Let's begin with a phenylalanine on a helix of our target, a GntR family transcriptional regulator from Bacillota. It has two aromatic neighbours one turn along, and charged side chains around it.

Here is the target: MSLLDHENDNEGQNSLGNKIFRKLQDDILNGKYEPGDVLTETKLSEELGVSRTPIREALKQLELEGLVKTTPGSKRVIVQGITEQDIEDIYTIRMMIEGLAARWAAEKITPEEAKMLKEVVDFEEFYTMKGGNAGNLIKIDSKFHDLVFKASKSRPLIHILSTFHHYVQSARRASFSTPGRAQKVFEEHKAIAQAIIDKDPDLAEKLTTQHVKNARDNLLMQKKLREMKKNKKSKIDSEKQEE

And here is our starting nanobody: EVQLVESGGGLVQPGGSLRLSCAASGRDVSIIYVAWYRQAPGKGRELVAGIKPDGGPKYADSVKGRFTISRDNAKNTLYLQMNSLRPEDTAVYYCAAVQFVDDEPEPPLDYFEFYWGQGTLVTVSS

Modelled complex:
């Protein structure tokens, strides 16, 4: 009798704490909370309408992941987030290991997984014709990579690569704003999927490594374009002040 | 949840025509991505035709000029008009819908899912 109530209570609290963790994680990664912002258990408890226990658990998990930090002697939790340098470092690491996931996927993919991978790529082709919504393009991109990672059958690779893709989700979404990028990404995914389905590990690894390199090059190009836009705006503001 | 029911399959002679229907419920076909897939015996599913909420149709090369996909938003129904049918068009035809998930409280799951009907058999034979 009491064990069923205890188990239900623990399961309910764990599920709620995990939901709060994921909501706050997404809010940090998408920029709703910026680096330096202050979070407190009390304010979050009031805003979310839940007790402080699941919020404390979620904040502890965020701290373990390095997304927030506590100030000694304070109940305040300071948002750290993921910096631009962290994003560049993640892309560099992805260039080194993501090809291995594709190699192992090519060696280990089951017929059912191969069928699903093909279905996603066929849909991606259909979706990217005549452009597409960046928010939906990132969802298709996430499904493609999730299938490849899972087909590698490596719990460590699945965990770290899925975490990395989530951490850089805003950069991945923004990449689709580059003209023609969605079509190029689809063509790269199609070639990778074909290599995996054909059981060609060397090609799958090579194509995936190049794919991540292309994504990094696009990230750096978008950074350069933002810097050019900032310089033009600063010049315009200076000219307005001279009147 | 999207539910899809196909109808209109049957036996037809080469060169004949059929019109498949897919009745949808649970979501409005005008705002989701819908498609026809087919699966021949011993083969995987392949995309035949698809239509976007805000775009024109797309067809597999093997059916271009012979098949026409359309939808009737008032009836919440997807159609596939199949003309000049060939024996290699023999397959179970599936209606598919793709719904993007906007809310993501769950961890690192797909942000979209395929929904499939149960299929309708088309046999092209003399």
């Amino acid at each position: 009798m009491s064990l069923l109530d205890h188990e239900n209570d623990n399961e309910g609290q764990n599920s709620l704490g995990n939901k709060i963790f994921r909501k706050l994680q997404d809010d940090i990664l998408n920029g709703k909370y910026e680096p330096g912002d202050v979070l407190t258990e009390t304010k979050l408890s009031e805003e979310l309408g839940v007790s402080r226990t699941p919020i404390r658990e979620a904040l502890k998990q965020l701290e373990l992941e390095g997304l927030v930090k506590t100030t000694p002697g304070s109940k305040r939790v300071i948002v750290q987030g993921i910096t631009e340098q962290d994003i560049e470092d993640i892309y560099t690491i992805r260039m080194m290991i993501e090809g291995l996931a594709a190699r192992w996927a090519a060696e280990k993919i089951t017929p059912e997984e191969a069928k699903m991978l093909k279905e996603v790529v066929d849909f991606e082709e259909f979706y990217t014709m005549k452009g597409g919504n960046a928010g939906n393009l990132i969802k298709i991109d996430s499904k493609f990579h999730d299938l490849v990672f899972k087909a590698s059958k490596s719990r460590p690779l699945i965990h770290i690569l899925s975490t990395f893709h989530h951490y850089v989700q805003s950069a991945r979404r923004a990449s689709f704003s580059t003209p023609g990028r969605a079509q190029k990404v689809f063509e790269e995914h199609k070639a990778i999927a074909q290599a995996i389905i054909d059981k060609d590990p060397d090609l799958a690894e090579k194509l995936t490594t190049q794919h991540v390199k292309n994504a990094r090059d696009n990230l750096l190009m978008q950074k350069k374009l933002r810097e050019m836009k900032k310089n033009k705006k600063s010049k315009i503001d200076s000219e307005k002040q001279e009147e | 949840e999207v539910q899809l029911v196909e109808s209109g399959g049957g036996l037809v002679q080469p060169g004949g025509s059929l019109r498949l229907s897919c009745a949808a419920s649970g979501r409005d076909v005008s705002i989701i991505y819908v498609a026809w897939y087919r699966q021949a015996p011993g083969k995987g599913r392949e995309l035949v035709a698809g239509i976007k909420p805000d775009g024109g149709p797309k067809y597999a090369d093997s059916v271009k000029g012979r098949f026409t996909i359309s939808r009737d938003n008032a009836k919440n129904t997807l159609y596939l008009q199949m003309n000049s049918l060939r024996p290699e068009d023999t397959a179970v035809y599936y209606c598919a819908a793709v719904q993007f998930v906007d809310d993501e409280p769950e961890p690192p799951l797909d942000y979209f899912e395929f929904y499939w009907g149960q299929g309708t058999l088309v046999t092209v034979s003399s």

Numbering each chain sequentially, that residue is the target's Phe123, and the binder meets it with CDR1 and CDR3. Every structure and effect you'll meet is computed, with no experimental confirmation. Each mutant is compared with its parent, the best binder so far.

## K52I and F100Q

As far as predicted binding goes, K52I with F100Q is detrimental. In the parent, Lys52 hydrogen-bonds to the backbone of the target's Tyr127, and Phe100 lies against target residues including Phe123, Tyr127 and Ile140. The mutant cannot be placed reliably, so we can't tell which change hurts.

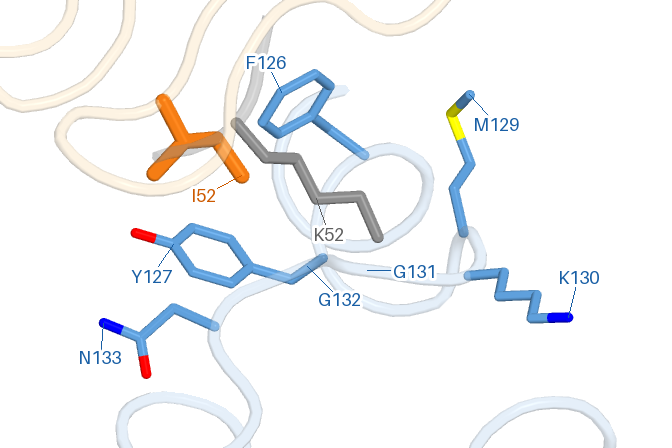
K52I near the target's Phe126 and Tyr127, with the old side chain gray, the new one orange and target residues blue. Dashes in these pictures mark polar contacts in a single prediction; some don't hold up in repeat predictions, and the text doesn't count them.

## Y33F and V101L

With Y33F and V101L, predicted affinity increases. Binder residue 33 loses its hydroxyl and now only grazes the target's Phe123 and Phe126, while residue 101 keeps its backbone hydrogen bond to the target's Lys139. These contacts don't explain the gain. We carry both mutations forward.

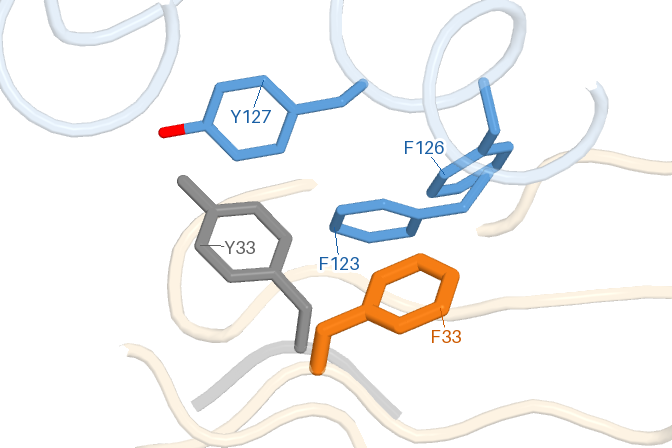
Y33F beside the target's Phe123, Phe126 and Tyr127.

## I31D and K58V

The mutant with I31D and K58V is expected to associate more readily, and becomes the parent. Binder residue 31 has no lasting contact before or after. Val58, like the lysine it replaces, rests on the target's Phe126 and Met129. Valine may suit that greasy surface better, though either mutation could be responsible.

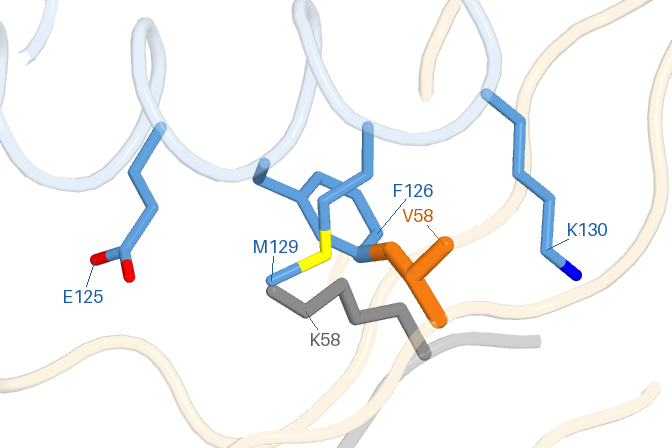
K58V with the target's Glu125, Phe126, Met129 and Lys130.

## L109I and F112Y

L109I with F112Y performs on par with the parent in the prediction, so we keep the parent. Binder residue 109 only brushes the target either way. Tyr112 retains the old ring's contacts with the target's Phe123, Ile140 and Lys143, but loses Val120 and Lys139. An added hydroxyl seems tolerable here.

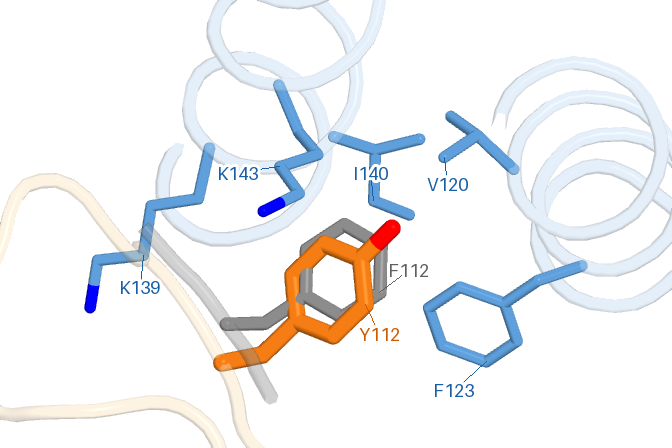
F112Y among the target's Val120, Phe123, Ile140 and Lys143.

## F100Y and F114I

The effect of F100Y and F114I on computed binding is a large reduction. Both parent rings touch the target's Phe123, and Phe114 also covers its Glu119 and Val120. No dependable pose emerges for the mutant. A poorly accommodated hydroxyl, a missing ring, or both could be the cause.

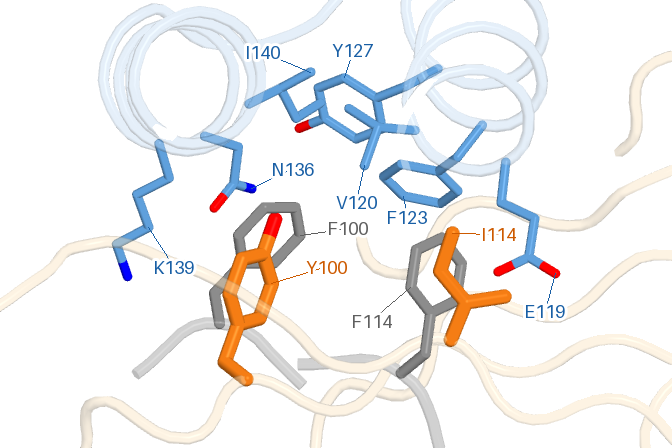
F100Y and F114I with the target's Glu119, Phe123, Tyr127 and Ile140.

## K52Y and V98Y

For modelled binding, K52Y with V98Y is harmful. The binder's Lys52 hydrogen-bonds to the target backbone at Tyr127, Met129 and Gly131; tyrosine bonds at Phe126, Tyr127 and Lys130. Binder residue 98 extends from the target's Phe123 onto Phe126. The pose shifts and the binder's Tyr111 leaves the target's Asp146, so perhaps the added bulk displaces the nanobody.

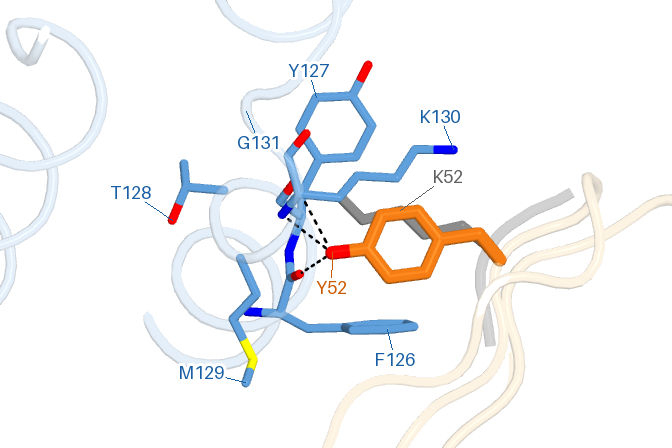
K52Y alongside the target's Phe126 through Gly131.

## K52D and L101E

As a result of K52D and L101E, predicted affinity decreases. Binder residue 52 trades its bonds to the target backbone for a salt bridge with the target's Lys130, and residue 101 loses its light touch on the target's Lys139. Notice that putting acids near lysines doesn't guarantee a gain.

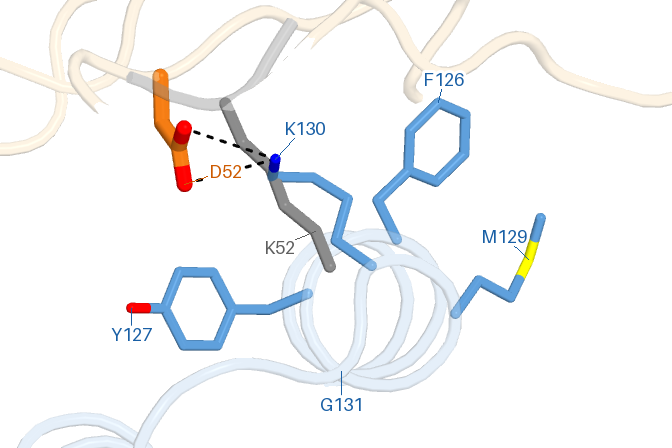
K52D near the target's Tyr127, Lys130 and Gly131.

## F33T and F100S

With F33T and F100S, the nanobody is predicted to associate far less readily. Both parent rings lie on the target's Phe123, and the mutant has no trustworthy pose. Small polar side chains probably cannot cover this hydrophobic patch.

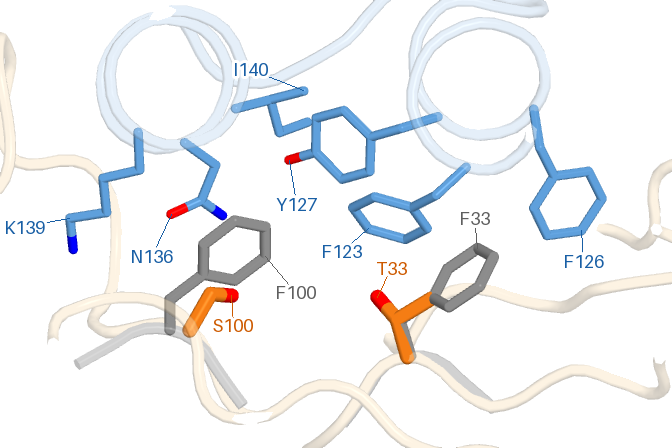
F100S and F33T laid onto the parent's pose, by the target's Phe123, Phe126 and Tyr127.

## Y111L and F112P

Y111L with F112P fares far worse than the parent in the prediction. The parent's Tyr111 hydrogen-bonds to the target's Asp146, and its Phe112 spans the target's Phe123 and Ile140. The mutant's placement is uncertain, but leucine cannot make that bond, and proline removes an aromatic ring and may distort CDR3.

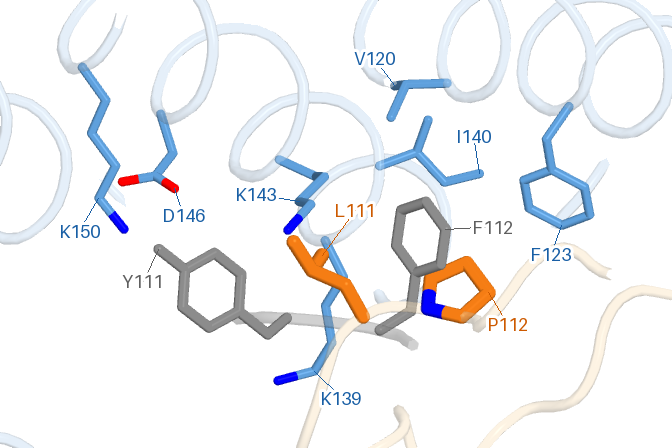
Y111L and F112P with the target's Phe123, Ile140, Lys143 and Asp146.

## G50H and D110N

Judged against the parent, G50H and D110N reduce computed binding. The binder's His50 presses on the target's Phe126, which glycine only skims. But Asn110 loses the aspartate's contacts with the target's Lys139 and Gln169, and the binder's Tyr111 releases the target's Asp146. Those losses may outweigh the new packing.

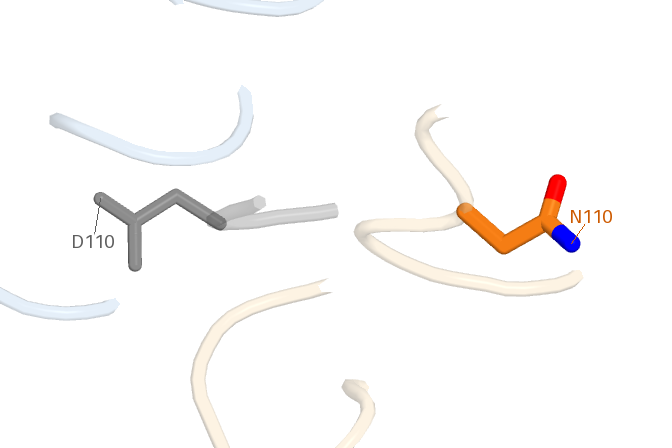
D110N, with the parent laid onto the new pose and no target residue close enough to draw.

## Y111L and F114E

Y111L with F114E is strongly detrimental to predicted binding. Binder residue 111 gives up the target's Lys143 and Asp146 for Lys139. At binder position 114, a ring lying on the target's Glu119, Val120 and Phe123 becomes an acid close to that same glutamate. Repulsion plausibly compounds the lost packing.

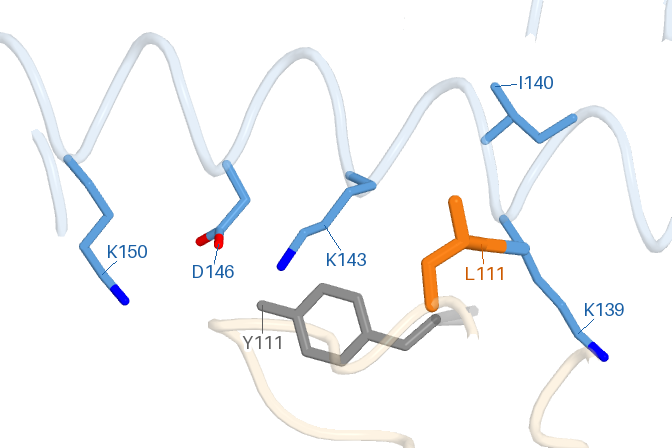
Y111L near the target's Lys139, Lys143 and Asp146.

## K52V and V58L

With K52V and V58L, expected affinity falls. The binder's Leu58 keeps the old contacts and adds the target's Lys130. Its Val52 touches the target's Tyr127 and Lys130, but cannot replace lysine's hydrogen bonds. The added packing apparently doesn't compensate.

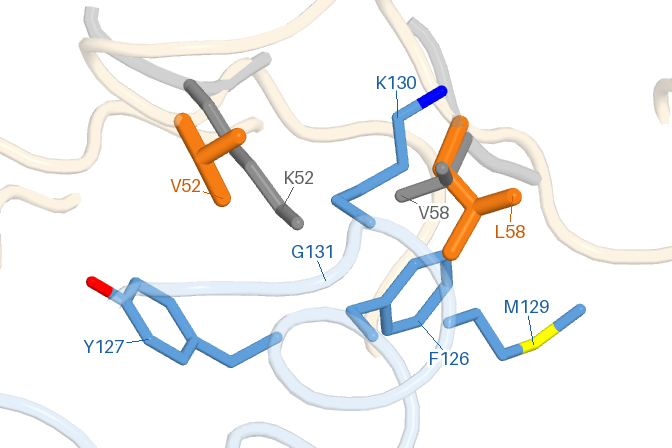
K52V and V58L by the target's Phe126, Tyr127, Met129 and Lys130.

## F100P and F114I

The mutant carrying F100P and F114I is modelled to associate far less readily. Binder residue 100 loses all its steady contacts, Ile114 keeps the target's Glu119 and Phe123 but loses Val120, and the pose shifts. Again, the two rings seem to help seat the binder, though we can't separate their contributions.

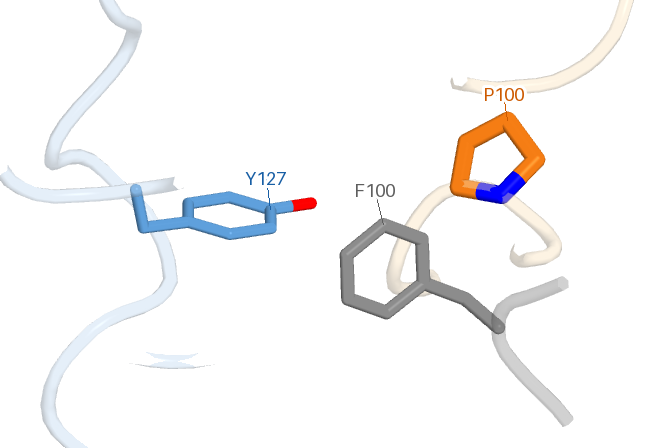
F100P and the target's Tyr127, with the parent laid onto the new pose.

## I32L and E113R

I32L with E113R outperforms the parent in the prediction, and we carry both forward. Neither position contacts the target steadily, before or after, so the effect is presumably indirect. Elsewhere, the binder's Phe33 gains the target's Tyr127, its Ala35 meets the target's Phe126, and its Tyr37 hydrogen-bonds to the target backbone at Asp122, while some other contacts disappear.

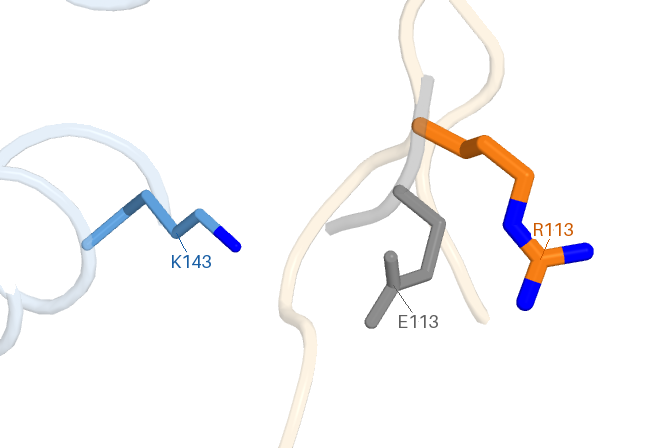
E113R with the target's Lys143.

## F33Y and K52G

The effect of F33Y and K52G on predicted binding is neutral, and the parent stays. Glycine forfeits lysine's hydrogen bonds, but the binder's Asp54 and Gly56 gain backbone hydrogen bonds to the target's Lys130, which the new tyrosine also touches. So the lysine appears replaceable when other contacts hold this target loop.

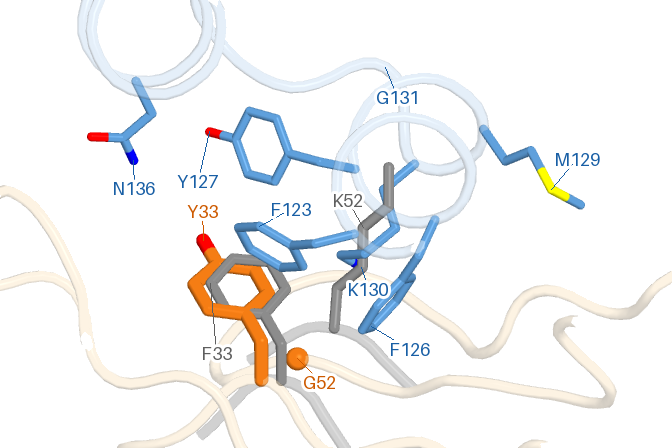
F33Y and K52G with the target's Phe123, Phe126, Tyr127 and Lys130.

## V34L and D103W

As far as modelled binding goes, V34L with D103W makes little difference, and neither is kept. Binder residue 34 loses its faint contact with the target's Phe126, while residue 103 goes from grazing the target's Lys139 to lying on its Lys23. The pose shifts and the binder's Tyr37 leaves the target's Asp122, so gains and losses may cancel.

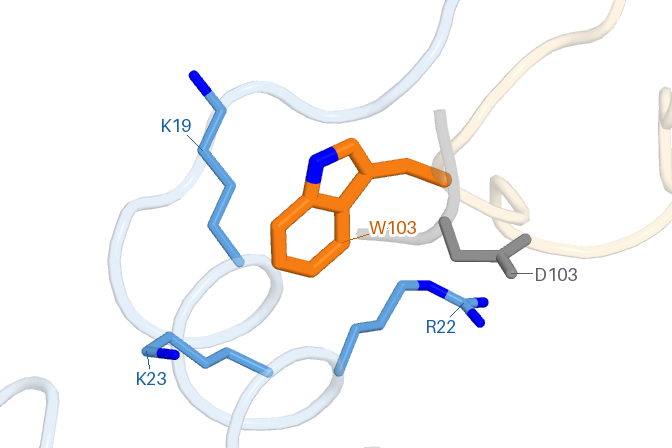
D103W near the target's Lys19, Arg22 and Lys23, with the parent laid onto the new pose.

## What this target wants

Our best design carries I31D, I32L, Y33F, K58V, V101L and E113R. Its predicted binding ranks far above the start, with moderate confidence in the interface.

Here is its sequence: EVQLVESGGGLVQPGGSLRLSCAASGRDVSDLFVAWYRQAPGKGRELVAGIKPDGGPVYADSVKGRFTISRDNAKNTLYLQMNSLRPEDTAVYYCAAVQFLDDEPEPPLDYFRFYWGQGTLVTVSS

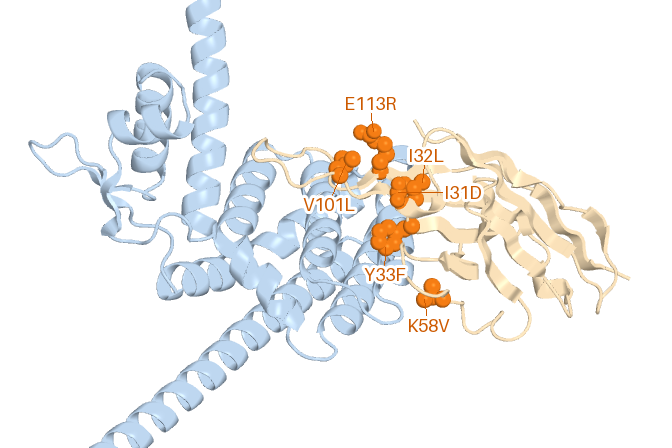
The whole complex, target pale blue and binder pale orange, with side chains that differ from the start as orange spheres.

So what do the predictions favor? First, aromatic rings around the target's Phe123, from binder positions 33, 100, 112 and 114. Phenylalanine is preferred at 100 and 114, while 33 and 112 can also accommodate tyrosine. They also favor keeping the binder's Tyr111 against the target helix bearing Lys143.

Second, they favor hydrogen bonds to the target's Tyr127 through Gly131, from the binder's Lys52 or nearby backbone, with the binder's Val58 covering the target's Phe126 and Met129. Around the rim, the binder's Glu106 and Asp110 pair with the target's Arg22 and Lys143. Even positions without direct contact, such as the binder's 32 and 113, can matter.

And what should you avoid in the binder? The predictions discourage stripping rings from CDR3, putting proline at 100 or 112, placing an acid beside the target's Glu119, and adding bulk at 52 and 98 together. Remember that these mutations come in pairs, so each preference for a single position remains an inference.